# Redesigning a minibinder against a TilS substrate-binding domain-containing protein

The target was a TilS substrate-binding domain-containing protein from *Saccharomonospora*.

Target sequence: AARARDGADLLVGVLEPAQAPVRRRVLRRWLLDAGIGDLTDGHLRSVDALVGRWRGQGGVFLPGGVEAYRSRDKLALNFRQSTTGGG

Starting binder sequence: MKSAFRRIFDLAEKLIPRFNAASVARSATGLSTDELEEKFSKISEEEMEKDMKSFEKLFEKAKGNEAAFIIIFSAMIDFFLDLAEEKEKQ

This is the structural model for those sequences.
Amino acid sequence: AARARDGADLLVGVLEPAQAPVRRRVLRRWLLDAGIGDLTDGHLRSVDALVGRWRGQGGVFLPGGVEAYRSRDKLALNFRQSTTGGG
Amino acid sequence: MKSAFRRIFDLAEKLIPRFNAASVARSATGLSTDELEEKFSKISEEEMEKDMKSFEKLFEKAKGNEAAFIIIFSAMIDFFLDLAEEKEKQ
Repeated sequence: AARARDGADLLVGVLEPAQAPVRRRVLRRWLLDAGIGDLTDGHLRSVDALVGRWRGQGGVFLPGGVEAYRSRDKLALNFRQSTTGGG
Repeated sequence: MKSAFRRIFDLAEKLIPRFNAASVARSATGLSTDELEEKFSKISEEEMEKDMKSFEKLFEKAKGNEAAFIIIFSAMIDFFLDLAEEKEKQ
């Protein structure tokens, strides 16, 4: 099973041949597997724009302090504010 | 030729060595293969085949990338579950 903390990258080229509704289903599953809940249609459309309407824009901020972004041909996740050092 | 449901599992298992479609589907949904097949029976074979084509190219593009393949497979199962629920309400 995929680990949520690994933030498995998702190849843009895998998604490109699909229609937007299918892409959003794949993106939803990707994000849910990464542990991100409370996703709205707005969140999914914004993340899908990184695939279907890519213009070099910045990342998409998601619930739980997570950012989805595109780096070249990959979608990736940046998990913020969840790490504290051992002390 | 078997049901579209069985063809989905067969396709996944052909493309990824030792891919356990039942285990992945259960992890994604909490449902057994029997439960999934029962729910998917509410969708016509014609509609399932049409929608499977939408995912087919994604699987081809994901070959050799097991993590992406699992995500796409799980998303397709999610899609068909939602479609089956929609058919129940109509």

All structures were modelled and all effects on binding predicted from them; nothing was measured.

## 1. Asp82Asn

Asp82, in the binder's fifth helix, formed a salt bridge with target Arg25. Replacing it with asparagine was strongly disfavored by the calculation, and the mutant could not be placed reliably on the target. Because asparagine is nearly the same size as aspartate but neutral, the lost charge was the likely cause. The starting sequence remained the working design.

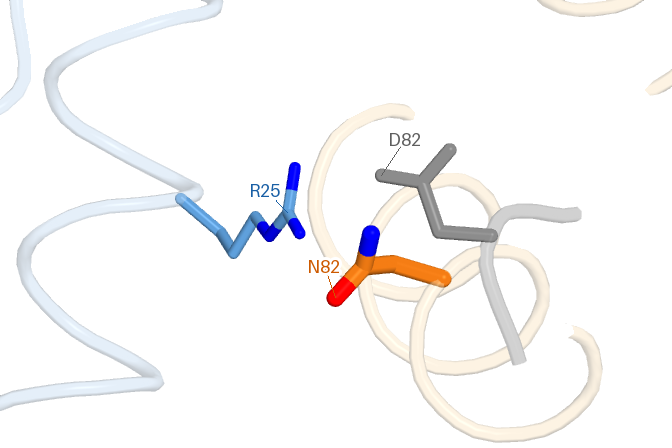
Asp82Asn beside target Arg25, with the old side chain in gray, the new one in orange and the target in blue. In every panel, a dashed line is a polar contact in that particular model; the text follows the consensus of the predictions, so the two can differ.

## 2. Ala62Ile

Binder Ala62, in helix 4, rested against target Val14. The calculation strongly disfavored enlarging it to isoleucine. Ile62 still met Val14, and binder Leu58 joined it there, but binder Ile72 lost Val14 and Ala75 lost target Arg29. The branched side chain may have acted as a wedge, disturbing the fit of helix 5.

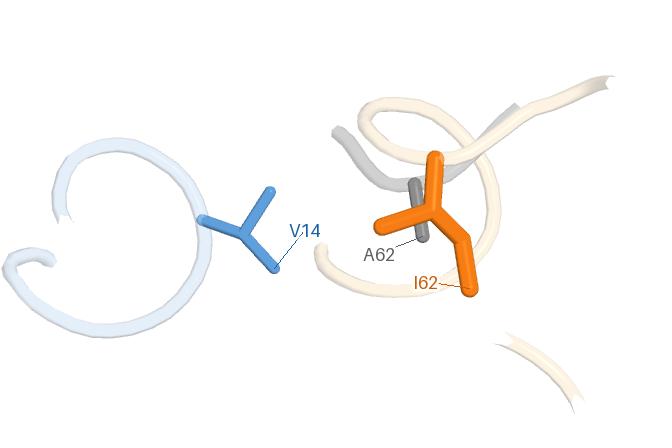
Ala62Ile beside target Val14.

## 3. Ala28Tyr + Ala62Ser + Ala68Met + Ala75Asp

Four binder alanines changed together. Ala28 had made a backbone hydrogen bond to target Arg29, Ala62 had touched target Val14, Ala68 had grazed target Leu10, and Ala75 had nestled against target Val26 and Arg29.

The mutant was strongly disfavored and yielded no dependable binding arrangement. Placing a carboxylate against the nonpolar Val26 could have been costly, but no single mutation could be blamed.

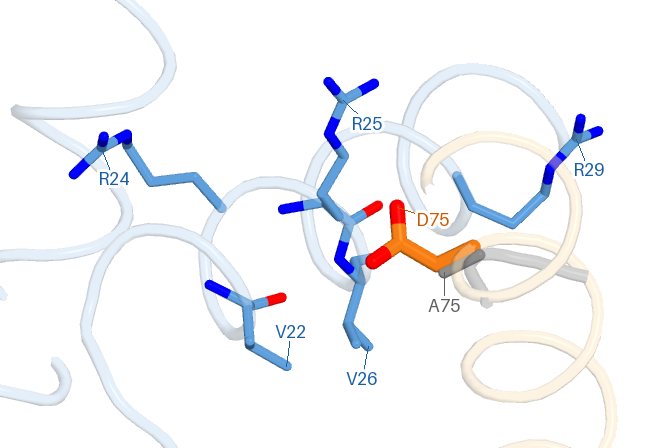
Ala75Asp, superimposed on the earlier design's pose, near target Val22, Arg25, Val26 and Arg29.

## 4. Phe79Tyr

This mutation added a hydroxyl to binder Phe79, whose ring lay against target Arg25. It was disfavored. Tyr79 kept the contact and binder Leu58 gained one with target Val14, so the contacts did not explain the result.

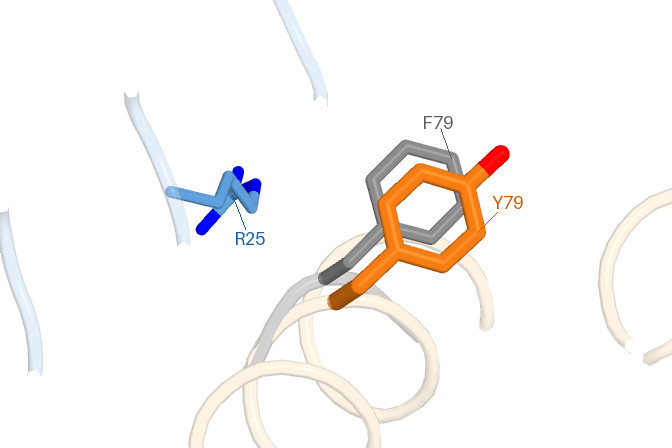
Phe79Tyr beside target Arg25.

## 5. Asn65Asp

Asn65, in the binder loop between helices 4 and 5, only brushed target Leu11. The calculation favored aspartate here, and the mutant became the working design.

Asp65 touched Leu11 just as lightly, while binder Ala75 lost its contact with target Arg29. No new interaction accounted for the gain, which may have come from the added charge or a change in the loop's preferred shape.

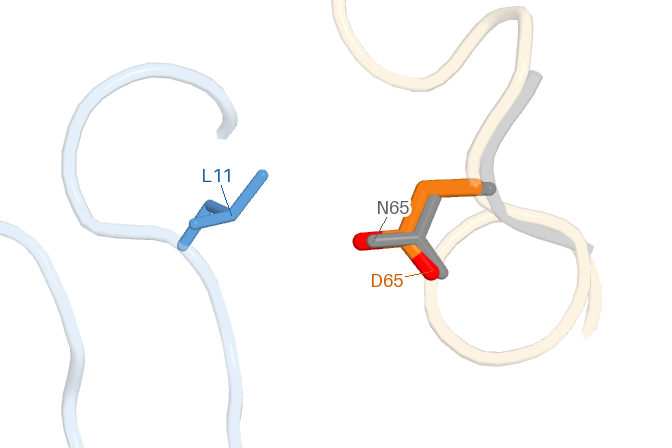
Asn65Asp near target Leu11.

## 6. Ala68Asn

Binder Ala68, early in helix 5, scarcely reached target Leu10. Its replacement by asparagine was favored and was carried forward with Asp65.

Asn68 hydrogen-bonded to the backbone of target Asp9 and Leu11 and lay against Leu10 and Leu11. Binder Lys57, Leu58 and Asp65 also settled onto target Pro17, Val14 and Leu11, respectively, although Leu58 left target Val22. Loops often expose backbone groups, and a side-chain amide can both donate and accept hydrogen bonds, which probably explains why asparagine suited this target loop.

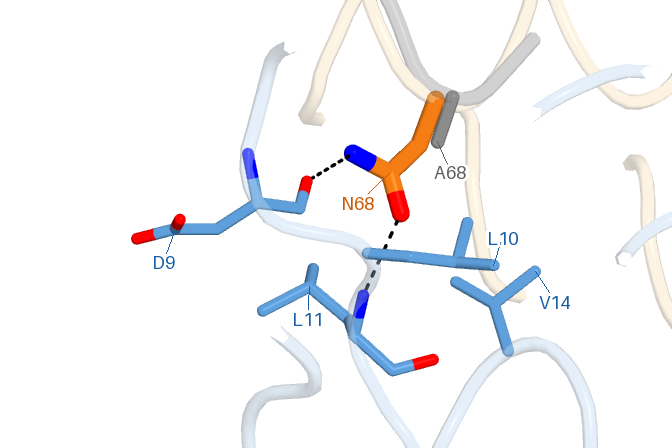
Ala68Asn with target Asp9, Leu10, Leu11 and Val14.

## 7. Ile71Lys

In the working design, Ile71 of helix 5 leaned on target Trp30. Lysine in its place was strongly disfavored, and no convincing complex emerged. Burying a charge beside the tryptophan ring and near the positive target Arg29 was probably expensive.

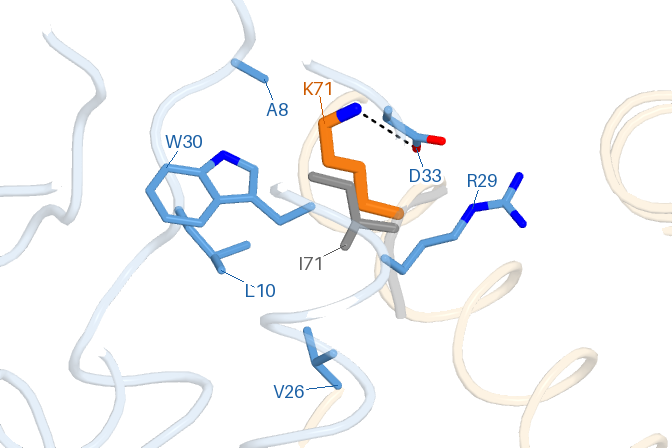
Ile71Lys among target Leu10, Val26, Arg29, Trp30 and Asp33.

## 8. Ile71Phe

The same binder isoleucine, the partner of target Trp30, was next changed to phenylalanine. This too was strongly disfavored, again leaving the binder's placement uncertain. Hydrophobicity alone therefore seemed insufficient. Taken together, lysine and phenylalanine suggested a site suited to a side chain both nonpolar and compact.

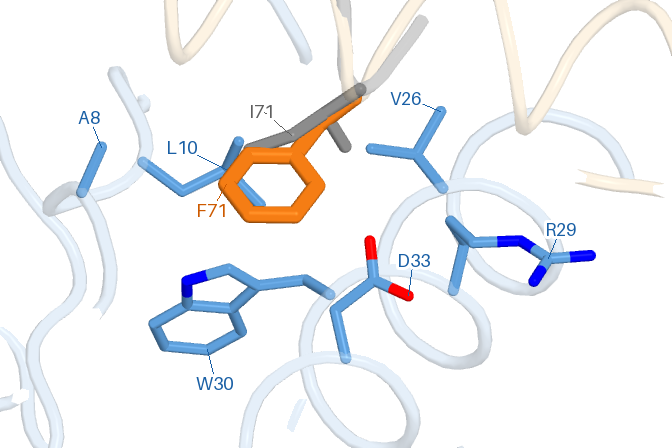
Ile71Phe among target Leu10, Val26, Arg29, Trp30 and Asp33.

## 9. Phe5Leu + Lys61Arg + Ile70Lys + Phe79Ser

Binder Lys61 had lain across target Val14 and Pro17, and Phe79 against target Arg25. Binder Phe5 and Ile70 had no lasting contact with the target. The calculation favored the combination, and all four mutations entered the working design.

Arg61 preserved the lysine's contacts and added a hydrogen bond to the Val14 backbone, while Ser79 still touched Arg25. Binder Leu58 returned to target Val22, but Leu58 and Ile72 lost Val14, and binder Lys57 lost Pro17. Arginine is a versatile hydrogen-bond donor, making its new bond a plausible contributor, although the effects of the four mutations could not be separated.

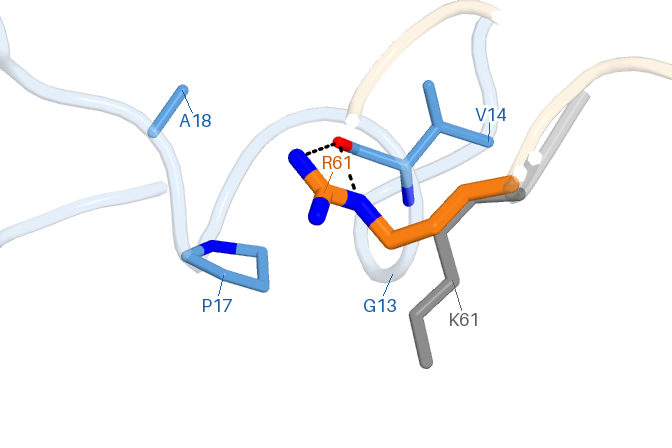
Lys61Arg with target Gly13, Val14, Pro17 and Ala18.

## 10. Ala28Leu + Arg61Ser + Asn68Gly + Ala75Trp

Binder Arg61 and Asn68 had hydrogen-bonded to the target backbone, at Val14 and at Asp9 and Leu11, respectively. Binder Ala28 had bonded to target Arg29, and Ala75 had fitted against target Val26 and Arg29.

Changing all four was strongly disfavored, and the model found no trustworthy way to seat the binder. Removal of the side chains that gripped the backbone and crowding by tryptophan were both plausible causes.

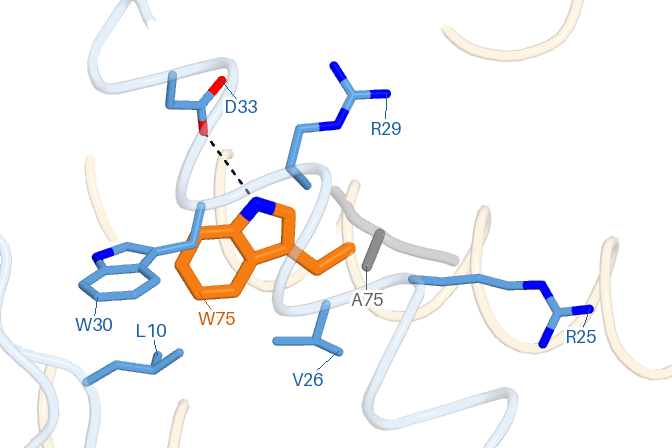
Ala75Trp among target Leu10, Arg25, Val26, Arg29 and Trp30.

## 11. Ala62Tyr

Tyrosine replaced the small binder Ala62 that faced target Val14. The calculation strongly disfavored it.

Tyr62 reached target Leu11, Gly13 and Val14 and hydrogen-bonded to the backbone of the latter two. However, binder Arg61 lost its own bond to Val14, and Leu58 lost target Val22. As with isoleucine, added bulk seemed to displace neighboring interactions, so a residue with richer contacts did not make a better design.

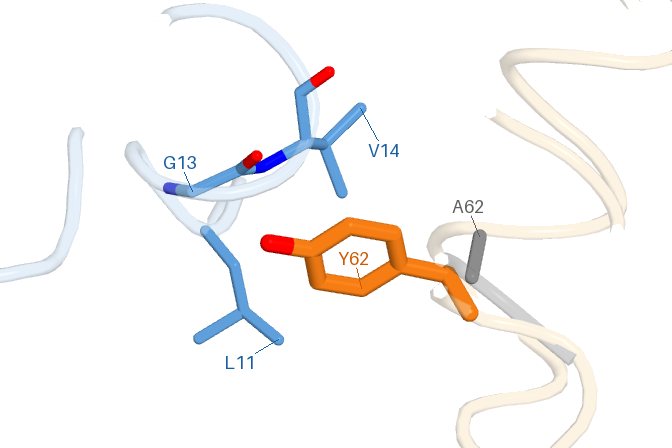
Ala62Tyr with target Leu11, Gly13 and Val14.

## 12. Ala62Gln + Asp65Gly + Ile72Val + Asp78Arg

Binder Ala62, Asp65 and Ile72 had touched target Val14, Leu11 and Val26, respectively, and Asp78 had formed a salt bridge with target Arg29. The mutant was strongly disfavored.

Gln62 and Val72 made only glancing contacts, and Gly65 and Arg78 made no consistent ones. Binder Arg61 also let go of Val14, while Leu58 traded target Val22 for Pro17. Reversing the charge opposite Arg29 probably hurt, though looser packing could also have contributed.

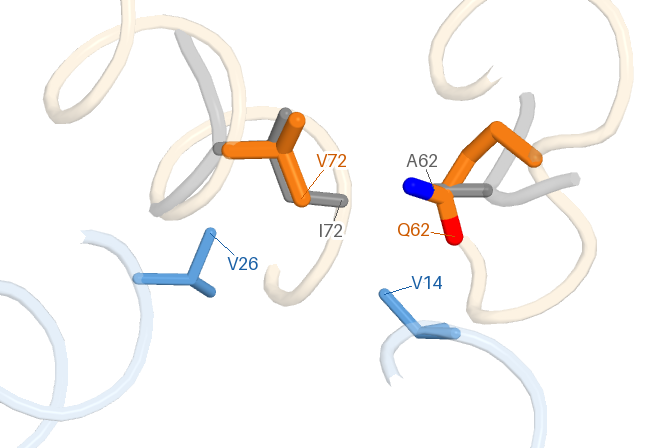
Ile72Val and Ala62Gln with target Val14 and Val26.

## 13. Ala4Met

Ala4, in the binder's first helix, had no sustained contact with the target. Methionine was neither favored nor disfavored to any clear degree and was not kept. It too stayed clear of the target, the likely reason it mattered so little.

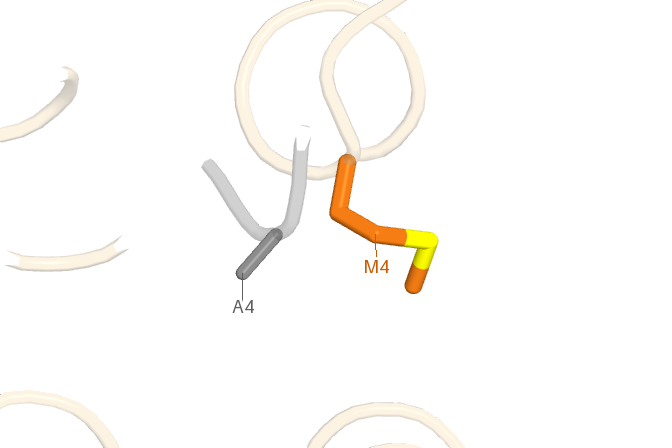
Ala4Met, with no target residue near enough to show.

## 14. Phe55Leu + Ala62Tyr + Asp65Val + Asn68Gln

Binder Phe55, Ala62 and Asp65 had rested on target Val22, Val14 and Leu11, respectively, while Asn68 had held the target loop from Asp9 to Leu11. This set was strongly disfavored and gave no well-defined complex.

Ala62Tyr had been strongly disfavored alone and may have sufficed. The longer glutamine at position 68 could also have misplaced its amide, but that mutation was not tested separately.

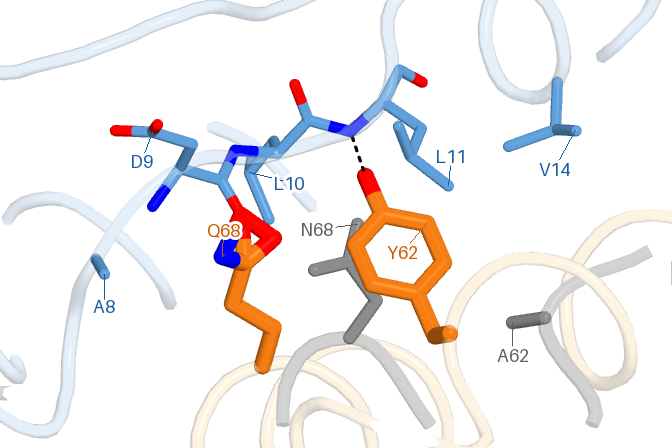
Asn68Gln and Ala62Tyr near target Asp9, Leu10, Leu11 and Val14.

## 15. Ala28Ser

Binder Ala28, in helix 2, made a backbone hydrogen bond to target Arg29. The calculation was essentially indifferent to serine here, and the working design kept alanine. Ser28 merely skimmed Arg29, suggesting that the hydrogen bond had contributed little.

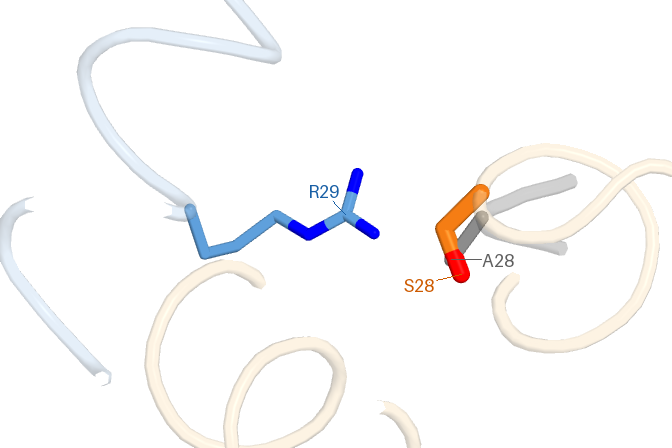
Ala28Ser beside target Arg29.

## 16. Ala28Phe + Arg61Lys + Ser79Tyr + Asp82Ser

Binder Ala28 had bonded to target Arg29, and Arg61 had covered target Val14 and Pro17 while bonding to the Val14 backbone. Binder Ser79 and Asp82 had both touched target Arg25, the aspartate forming a salt bridge. The combination was strongly disfavored.

Phe28 lay against Arg29 and Tyr79 against Arg25. Lys61 kept the packing without the backbone bond, and Ser82 offered Arg25 a hydrogen bond in place of the salt bridge. Binder Leu58 and Ile72 regained Val14, and Leu58 lost target Val22. The result echoed the loss of charge in Asp82Asn, although the other mutations may have shared responsibility.

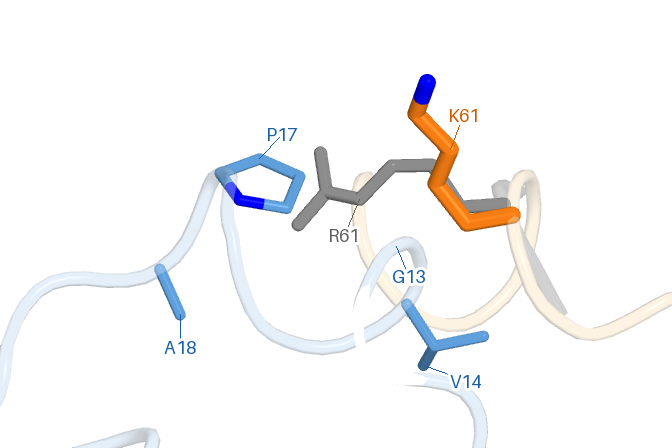
Arg61Lys with target Gly13, Val14, Pro17 and Ala18.

## The final design and what the target wants

The best design was mutant 9, which the calculation strongly favored over the start and whose interface was modelled with confidence. It carried Phe5Leu + Lys61Arg + Asn65Asp + Ala68Asn + Ile70Lys + Phe79Ser.

Final binder sequence: MKSALRRIFDLAEKLIPRFNAASVARSATGLSTDELEEKFSKISEEEMEKDMKSFEKLFERAKGDEANFKIIFSAMIDSFLDLAEEKEKQ

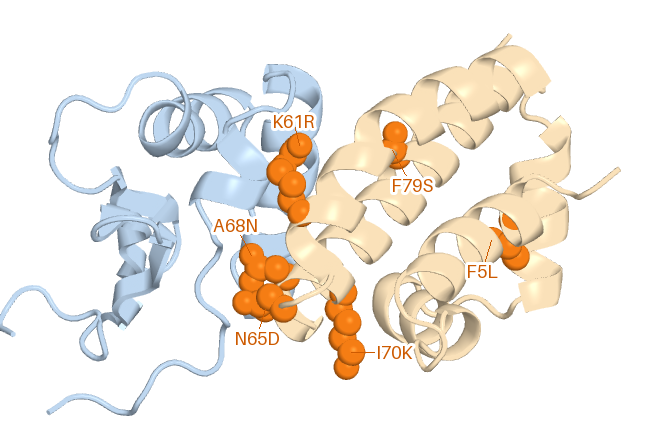
The final complex, with the target in pale blue, the binder in pale orange and side chains that differ from the start as orange spheres.

The predictions favored a binder that engaged this target mainly through helices 4 and 5. Acidic Asp82 and Asp78 paired with target Arg25 and Arg29, respectively, with the clearest evidence at position 82. Binder Asn68 and Arg61 hydrogen-bonded to the target backbone between Asp9 and Val14, with Asp65 alongside. Asn68 and Asp65 were each favored as single mutations, whereas Arg61 was favored only within a group.

Between these polar anchors, the favored design was nonpolar and closely fitted. Binder Ile71 met target Leu10, Arg29 and Trp30, Ile72 and Ala75 met target Val26, Phe55 and Leu58 met target Val22, and the small Ala62 met target Val14. An aromatic ring at binder position 79 appeared dispensable.

The predictions argued against neutralizing Asp82, placing a bulky residue at position 62, or putting lysine or phenylalanine at 71, and less strongly against tyrosine at 79. Combined mutants also suggested, without isolating the cause, avoiding a positive charge at 78 and a large or charged residue at 75.